# Reading a Binder Interface, One Swap at a Time

The target is a DUF1292 domain-containing protein from Bacillota, possibly one domain of a longer chain. Every structure and every binding effect described here comes from computer prediction; none is a laboratory measurement.

Target sequence: MTERITLLDEMGNKVEFQVLATFGLDDSEYAALLPVNDLKSSTYLLRIEYDDDGGIILVGIDNDEELKDVIEAYEEIQKERLQ

Starting binder sequence: NSLNGLSEEEKEIYRIREIRLVASEDSAKFGANLIRRIARRLMRLLRKYGDNPEAEEIARRIEDEEITKKEAARLLKRLKEIVREAREYYRRNQ

A model of the two together, with the target as the first chain:
Amino acid sequence: MTERITLLDEMGNKVEFQVLATFGLDDSEYAALLPVNDLKSSTYLLRIEYDDDGGIILVGIDNDEELKDVIEAYEEIQKERLQ
Amino acid sequence: NSLNGLSEEEKEIYRIREIRLVASEDSAKFGANLIRRIARRLMRLLRKYGDNPEAEEIARRIEDEEITKKEAARLLKRLKEIVREAREYYRRNQ
């Protein structure tokens, strides 16, 4: 199951990503994304948030403990998929 | 740790706190499906703590195909608060 999402950077440019996974930890949700125009790029691990109008925002994880937990969760998902 | 062995560039990508990407209008269908998927996960988590009528009503409203994006996001935020409160209550009463 491979989904794509078109996102806007802060300049307003459209960037298309392949959605590798979405998953939750407690009450927070995360996405693993890979730019479709650069499949050699590192995977982006971002927290899913919402703006005041209900738009989806993907935000970098700047807390080291949160990032560690999210990386571990994502790596477990990859292991189970046996891709 | 899972961060060991990452290049400095990879560490920056994984830990970029200023990266901020907003779903475009072209992805509205994906966004609606994502909110519903998140709500379903939160409800599965919450039901482990018992019945919550407010949360059940929220879940029903999020599944409504006519719900606006703004209202769905507002309800999802409230659902997250309910889950957090339930987890806190359970932790305190063990």
């Amino acid at each position: 199951m491979t989904e794509r999402i078109t996102l806007l950077d802060e300049m307003g440019n459209k960037v298309e990503f392949q959605v590798l996974a979405t998953f939750g930890l407690d009450d927070s949700e995360y996405a693993a994304l890979l730019p479709v125009n650069d499949l050699k790029s590192s995977t982006y691990l971002l927290r899913i948030e919402y703006d005041d109008d209900g738009g989806i925002i993907l935000v970098g994880i700047d807390n080291d403990e949160e990032l560690k937990d999210v990386i571990e969760a994502y790596e477990e998902i990859q292991k189970e998929r046996l891709q | 740790n899972s961060l060991n062995g990452l290049s400095e560039e990879e560490k920056e990508i994984y830990r970029i706190r200023e990266i901020r990407l907003v779903a475009s209008e072209d992805s509205a269908k994906f966004g609606a499906n994502l909110i519903r998927r998140i709500a379903r996960r939160l409800m599965r988590l919450l039901r482990k703590y018992g019945d919550n009528p407010e949360a059940e009503e929220i879940a029903r409203r999020i599944e409504d195909e006519e719900i606006t994006k703004k209202e769905a996001a507002r309800l999802l935020k409230r659902l997250k608060e309910i889950v957090r409160e339930a987890r806190e209550y359970y932790r305190r009463n063990q």

How does this 94-residue minibinder sit? Its first strand, residues 20 to 23, runs alongside target strands: binder L21 and A23 pair through their backbones with target L58 and I56, while V22 and the neighboring S24 pair with L8 and T6. Helix 2 lays F30, L34 and I38 over target residues such as I5, V19, I48 and Y50. Positively charged R41, on helix 2, and R84 and R87, on helix 4, face the target's acidic D26, D27 and E29.

Each candidate below is compared with the current lead, which at first is this starting design.

## 1. R37M + K69S

On helix 2, binder R37 forms a salt bridge with target E3 and a hydrogen bond with T22. On helix 4, K69 rests against G54. Are these swaps predicted to be deleterious to binding of the target?

Result: Yes, deleterious by a wide margin, the model predicts. It can no longer place this candidate confidently, so there are no new contacts to read. Both swaps remove a positive charge near an acidic surface, a likely cost. The lead stays.

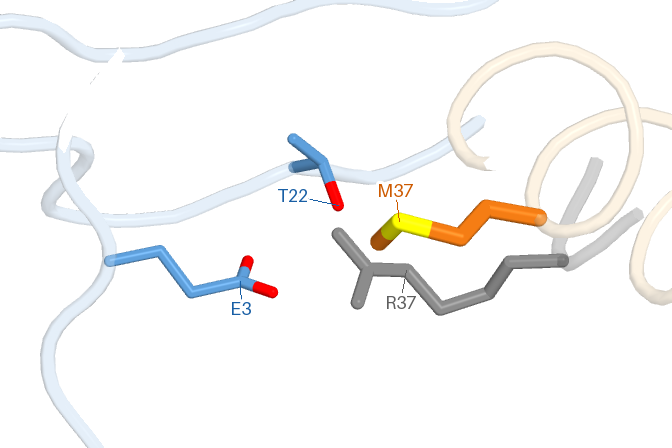
Close-up of R37M near target E3 and T22, laid onto the earlier pose, with the old side chain gray, the new one orange and target residues blue. Throughout, dashed lines are the polar contacts of just the one model drawn; the text counts only contacts that most of the models share.

## 2. L21S + V22S

Both residues sit on strand 1. Binder L21 presses on target L7, D9 and F17 and pairs with L58; V22 pairs with L8 through its backbone. In short, what is the expected effect on binding?

Result: Expected to diminish it greatly. The predicted pose is lost. Small, polar serine probably cannot replace leucine's greasy contact with L7 and F17; the share owed to V22S is unclear.

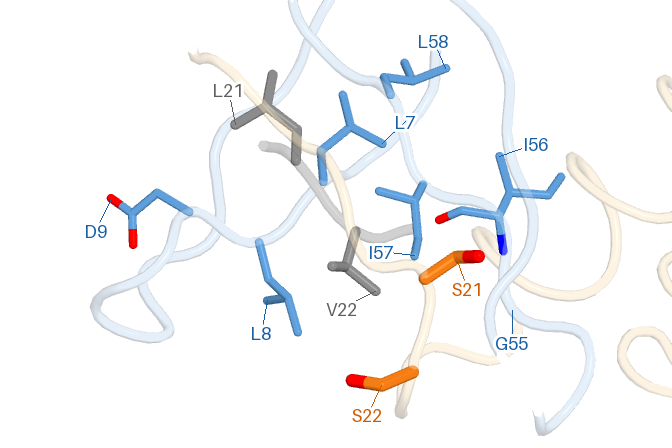
Close-up of L21S and V22S near target L7, L8, D9 and G55 to L58, laid onto the earlier pose.

## 3. L45Y + K69D

Binder L45, on helix 2, touches target D26, and K69, on helix 4, touches G54. Is this candidate predicted to bind more weakly than the current lead, or more strongly?

Result: Much more weakly, most likely. Again no reliable placement emerges. K69D puts a negative charge close to target D53, where repulsion is plausible, but L45Y may share the blame.

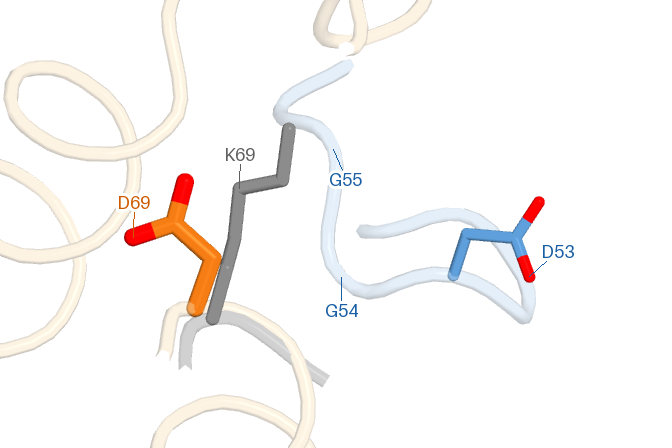
Close-up of K69D near target D53, G54 and G55, laid onto the earlier pose.

## 4. L45R + R87W

L45 touches target D26 from helix 2; R87, on helix 4, touches the same aspartate and forms a salt bridge with it. Is this candidate predicted to bind more tightly than the current lead?

Result: No, far less tightly, by prediction. The model finds no dependable pose. Tryptophan carries no charge to answer target D26, which may outweigh the positive charge added at 45.

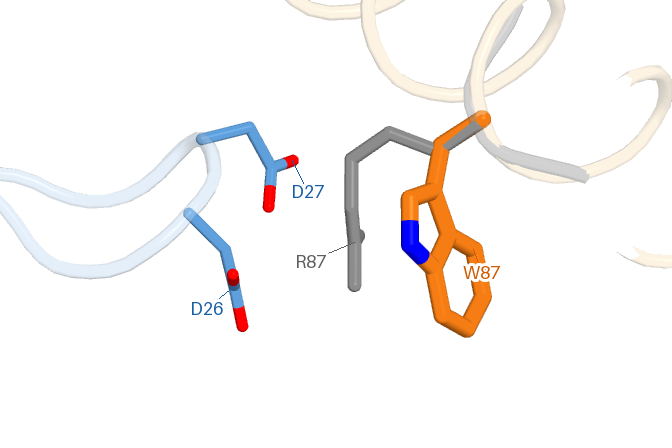
Close-up of R87W near target D26 and D27, laid onto the earlier pose.

## 5. S24L + R84N

Binder S24, in the loop after strand 1, pairs with target T6 through its backbone, adds a side-chain hydrogen bond to T6's backbone, and touches L8. R84, on helix 4, forms a salt bridge with D27. Is this pair of swaps predicted to be deleterious?

Result: Yes, strongly so, according to the prediction. The binding pose becomes uncertain. Asparagine is uncharged, so the salt bridge with D27 cannot survive; whether that or the bulkier leucine matters more is unknown.

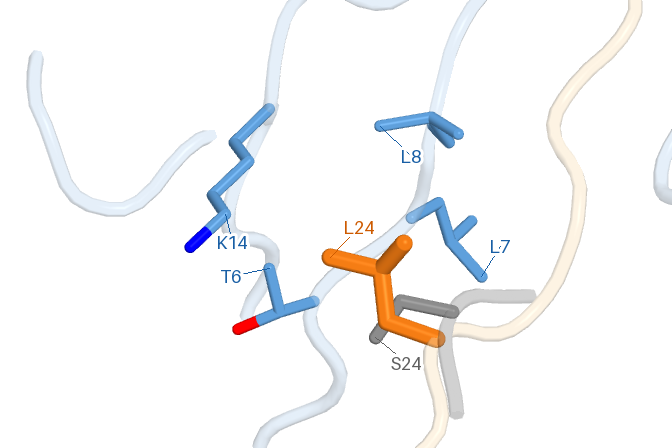
Close-up of S24L near target T6, L7, L8 and K14.

## 6. I16D + R87K

I16, in the loop after helix 1, only grazes target G60 and I61. R87 holds its salt bridge with target D26. What is the expected effect of this pair on binding?

Result: Expected to enhance it, plainly. D16 still only grazes G60, while K87 keeps the salt bridge with target D26, and nearby R84 now also rests against D27. Lysine preserves the useful positive charge, but the gain cannot be assigned to either swap. This candidate becomes the current lead.

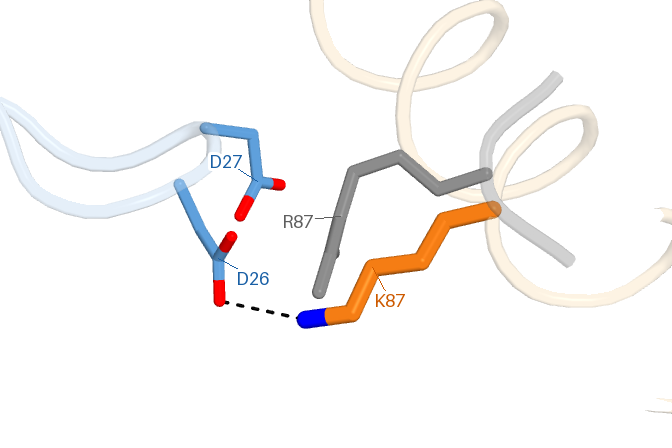
Close-up of R87K near target D26 and D27.

## 7. D16E + G31L

In the current lead, binder D16 grazes target G60, and G31, on helix 2, grazes I56. Is this candidate predicted to bind more weakly, or more strongly?

Result: More strongly, most likely, and by a clear step. E16 now rests against Y44, and L31 settles on I56. Leucine probably helps by offering I56 a greasy surface that glycine lacks, though the swaps are not tested apart. This candidate takes over as the current lead.

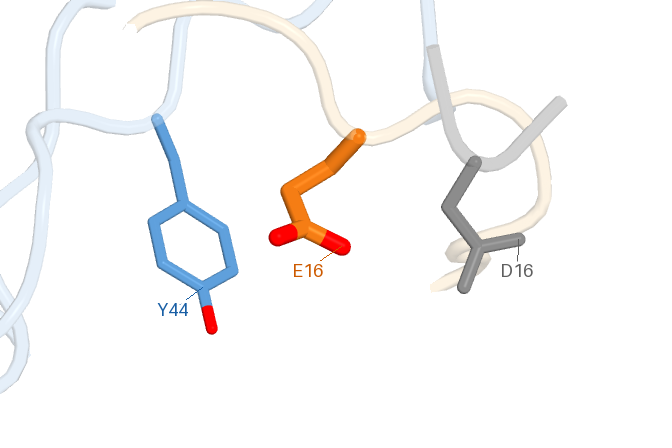
Close-up of D16E near target Y44.

## 8. R41S + K77A

On helix 2, R41 touches target G24, bridges to E29, and hydrogen-bonds through its side chain to the backbones of D26 and S28. On helix 4, K77 touches Y50 and bridges to D52. Is this candidate predicted to bind more tightly than the current lead?

Result: No, much less tightly, the model suggests. Confidence in the pose collapses. Two positive charges that answer acidic target residues disappear together, the likeliest reason. The lead is unchanged.

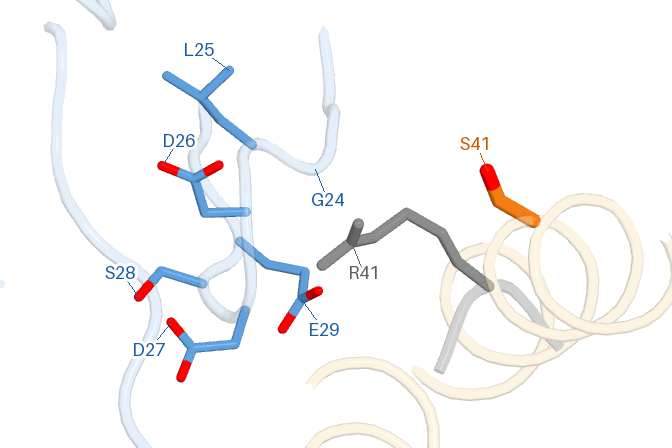
Close-up of R41S near target G24 to E29.

## 9. V22Y + K77F

V22 pairs with target L8 on strand 1; K77 touches Y50 and bridges to D52 from helix 4. Is this pair predicted to be deleterious to binding?

Result: No, it is predicted to be neutral. Y22 keeps the pairing and spreads over target L8, D9, E10 and I57. F77 stays on Y50 and also touches D51 and D52, but gives up the salt bridge. Added aromatic contact may offset the lost charge. With no gain, the lead stays.

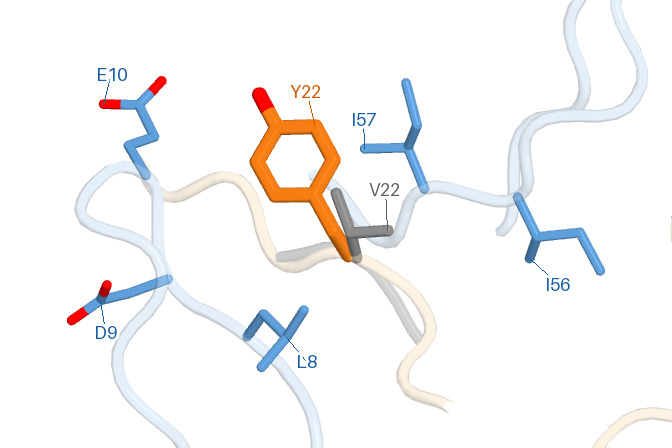
Close-up of V22Y near target L8, D9, E10, I56 and I57.

## 10. N4H + R41K

N4, in the opening loop, lightly meets target K68 and E72. R41 has its contacts with G24, D26, S28 and E29. What is the expected effect of this pair on binding?

Result: Expected to diminish it greatly. H4 only brushes K68, and K41 only brushes G24, with the salt bridge and hydrogen bonds gone. Lysine keeps the charge but not arginine's contacts, so charge alone seems insufficient here. The lead holds.

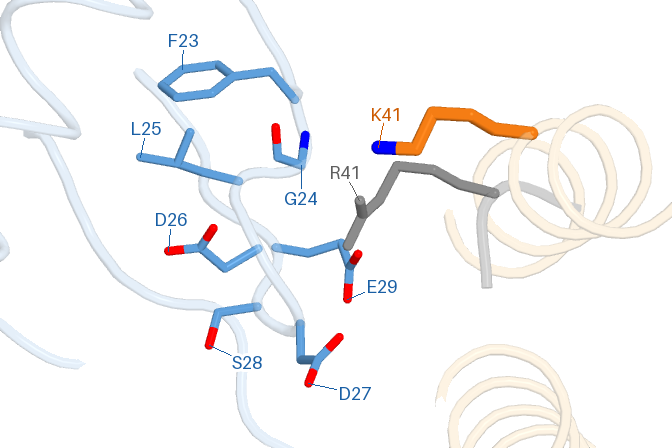
Close-up of R41K near target F23 to E29.

## 11. S24P + K77Y

In the current lead, S24 pairs with target T6 and touches T6 and L8. K77 touches Y50 and bridges to D52. Is this candidate predicted to be weaker, or stronger?

Result: Weaker, most likely, by a clear margin. P24 touches L7 and L8 but loses the pairing with T6, while Y77 covers Y50, D51 and D52 without the salt bridge. Proline's restricted backbone hydrogen bonding is a plausible cause. The lead remains.

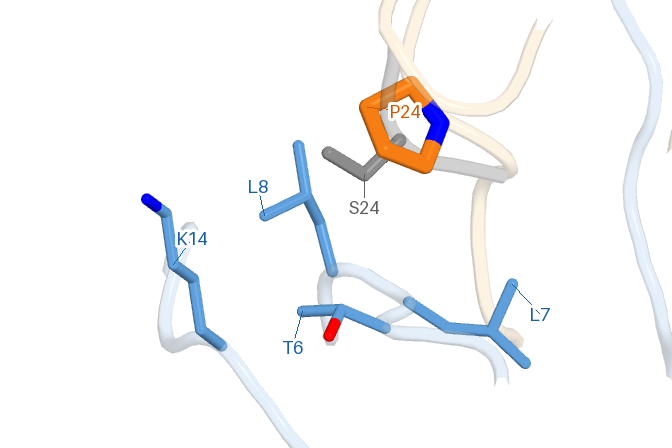
Close-up of S24P near target T6, L7, L8 and K14.

## 12. S27Y + L34M

S27, in the loop before helix 2, touches target I5 and hydrogen-bonds through its side chain to the backbone of T6. L34, on helix 2, touches T22. Is this candidate predicted to bind more tightly than the current lead?

Result: No, far less tightly, by prediction. No trustworthy pose remains. Tyrosine is much larger than serine and may not fit beside I5 and T6; L34M's part is unresolved. The lead stands.

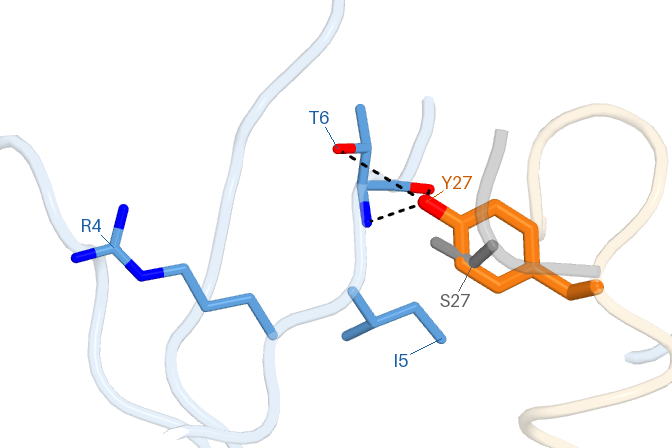
Close-up of S27Y near target R4, I5 and T6.

## 13. F30L + L31F

These neighbors share helix 2. F30 presses on target E3, I5 and V19; L31 presses on I56. Is exchanging their side chains predicted to be deleterious?

Result: Yes, clearly though not drastically, the model predicts. L30 loses V19, whereas F31 keeps I56 and adds I5 and L7. Smaller leucine probably fills less space at 30, and the extra contacts at 31 do not make up for it. The lead is kept.

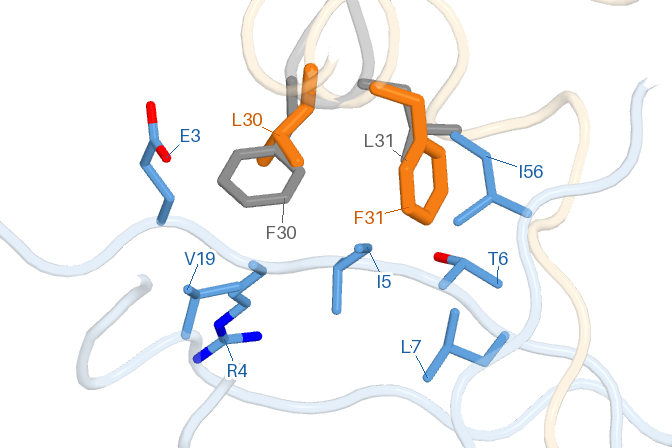
Close-up of F30L and L31F near target E3 to L7, V19 and I56.

## 14. S24F + R74N

S24 pairs with target T6 and touches L8. R74, on helix 4, hydrogen-bonds through its side chain to the backbone of D52. What effect on binding is expected?

Result: A large loss is expected. F24 keeps the pairing and adds contact with K14, but N74 only skims D52. Asparagine's shorter side chain may explain that lost hydrogen bond; the contacts do not account for the full size of the drop. The lead stays.

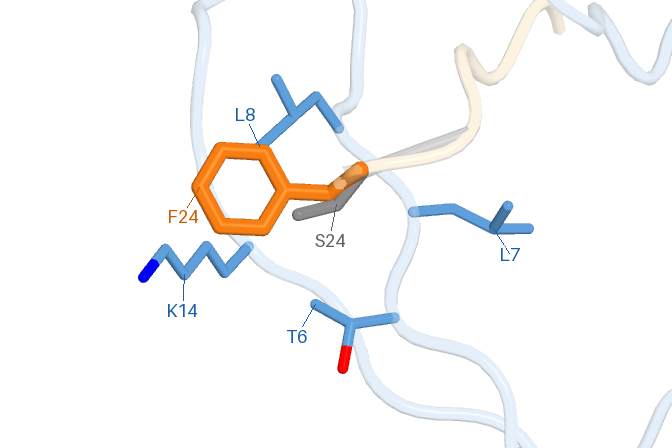
Close-up of S24F near target T6, L7, L8 and K14.

## 15. L21V + L45Y

L21 presses on target L7, D9 and F17 and pairs with L58. Binder L45 touches D26 and D27. Is this candidate predicted to bind more weakly, or more strongly?

Result: Much more weakly, most likely. V21 keeps only L7 and loses its pairing with L58, while Y45 gains a hydrogen bond with target D26. Valine is smaller than leucine, which may leave the greasy contact underfilled. The lead is unchanged.

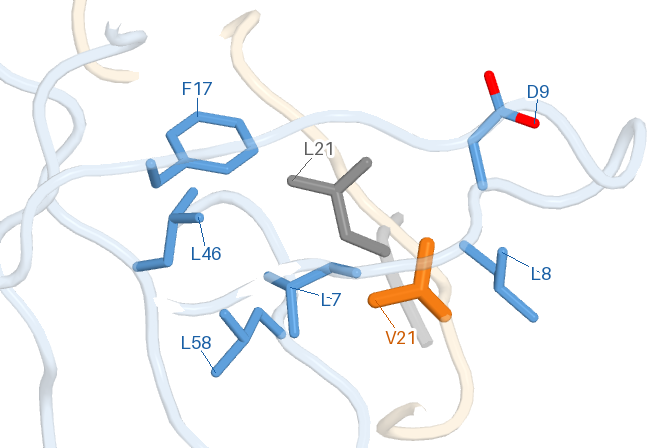
Close-up of L21V near target L7, L8, D9, F17, L46 and L58.

## 16. E16M + I38H

E16 rests on target Y44 from its loop; I38, on helix 2, rests on E29. Is this candidate predicted to bind more tightly than the current lead?

Result: No, less tightly, by a clear predicted margin. Yet M16 adds S42, and H38 reaches S28, E29 and Y50, with hydrogen bonds to Y50 and the backbone of D27. These local gains do not explain the decline. The lead holds.

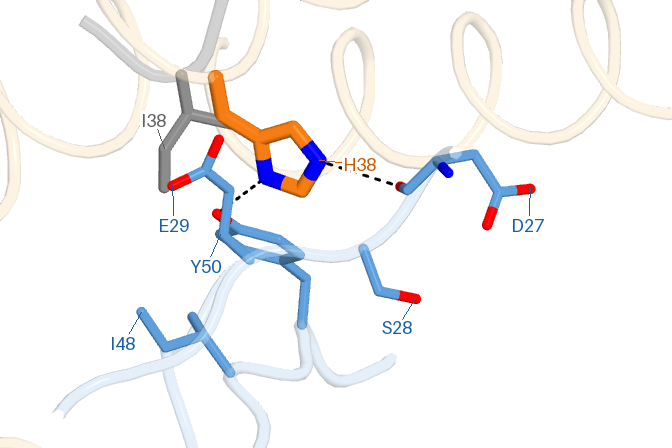
Close-up of I38H near target D27, S28, E29, I48 and Y50.

## 17. L31R + K87H

L31 rests on target I56 from helix 2, and K87, on helix 4, bridges to target D26 and D27. Is this pair predicted to be deleterious?

Result: Yes, severely, according to the model. R31 still touches I56, but H87 has no lasting target contact. Histidine is mostly uncharged at neutral pH, so the acidic pair probably goes unanswered; a charged arginine against greasy I56 may also cost. The lead remains.

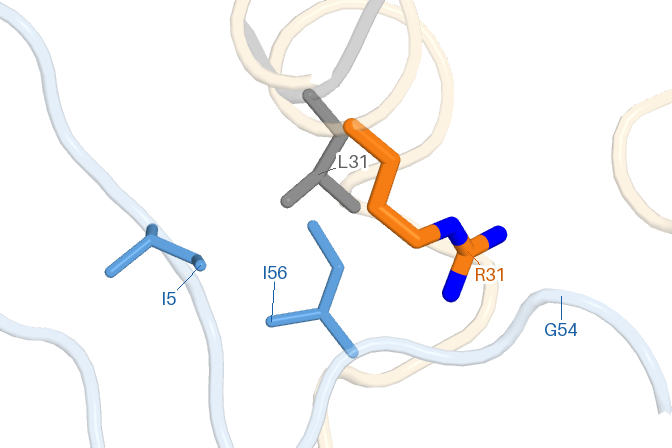
Close-up of L31R near target I5, G54 and I56.

## 18. R20T + I38Y

R20, on strand 1, presses on target I57 and V59; I38, on helix 2, presses on E29. What is the expected effect on binding?

Result: Expected to diminish it, clearly. T20 makes only light contacts. Y38 covers D27, S28, E29 and Y50, and hydrogen-bonds to the backbones of D27 and E29. Threonine's shorter side chain may give up too much at 20, despite the gains at 38. The lead stands.

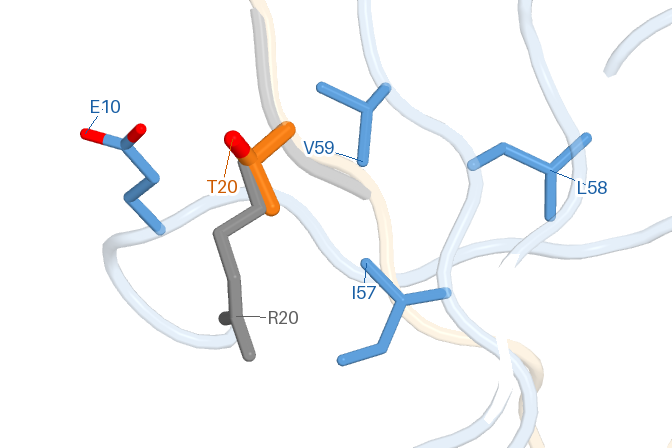
Close-up of R20T near target E10, I57, L58 and V59.

## 19. Y14L + I19L

Y14, on helix 1, touches target T43, L45 and I71 and hydrogen-bonds with E75. I19, in the loop before strand 1, touches Y44 and pairs with G60. Is this candidate predicted to be weaker, or stronger?

Result: Probably neither; binding is predicted to be roughly equal. L14 loses its lasting contacts, while L19 keeps Y44 and the pairing with G60 and adds L46. That extra greasy contact may offset the loss at 14. The lead does not change.

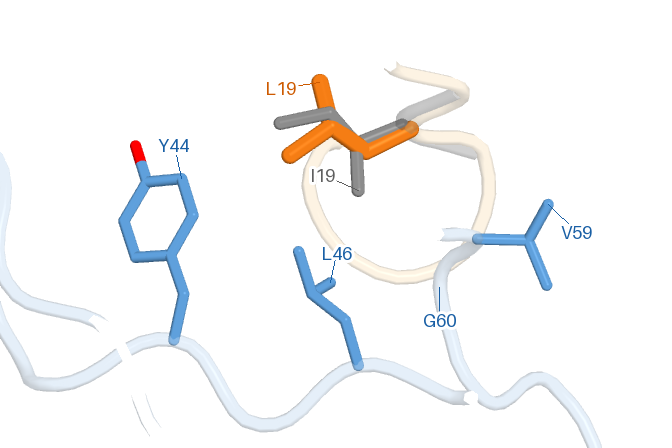
Close-up of I19L near target Y44, L46, V59 and G60.

## The Best Design

The candidate from trial 7 finishes as the best. It differs from the start by I16E, G31L and R87K, and its binding is predicted to be far better.

Final binder sequence: NSLNGLSEEEKEIYREREIRLVASEDSAKFLANLIRRIARRLMRLLRKYGDNPEAEEIARRIEDEEITKKEAARLLKRLKEIVREAKEYYRRNQ

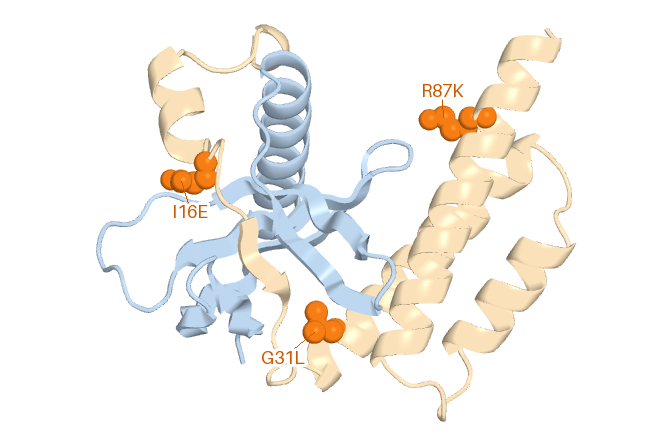
The whole final complex, target pale blue and binder pale orange, with side chains that differ from the start as orange spheres.

## What This Target Wants from a Binder

First, the predictions favor a greasy edge strand. Leucine at 21 suits target L7 and F17; both serine and valine there appear in much weaker candidates. Position 22 looks more forgiving, since V22Y with K77F is neutral. Keep serine at 24: leucine, proline and phenylalanine all accompany predicted losses, though always beside another swap.

Second, helix 2 needs well-sized greasy residues. Phenylalanine at 30 and leucine at 31 face I5, V19 and I56. Leucine at 31 arrives with a predicted gain, while phenylalanine and arginine there appear in weaker candidates. At 38, histidine and tyrosine add contacts without a net benefit, so isoleucine remains the safer choice.

Third, answer the acidic patch with positive charge. Position 41 favors arginine specifically; lysine and serine both accompany large predicted losses. Position 87 accepts arginine or lysine, while tryptophan and histidine fare badly in their pairs. Arginine at 84 and 74 also looks worth keeping. Position 77 is less strict: phenylalanine is tolerated in one pair.

What should be avoided? Negative charge at 69, tyrosine at 45 and bulk at 27 all appear in candidates predicted to be strongly weakened. Because every candidate carries two swaps, these remain leanings rather than proofs. And count contacts with caution: several candidates gain them and are still predicted to bind less well.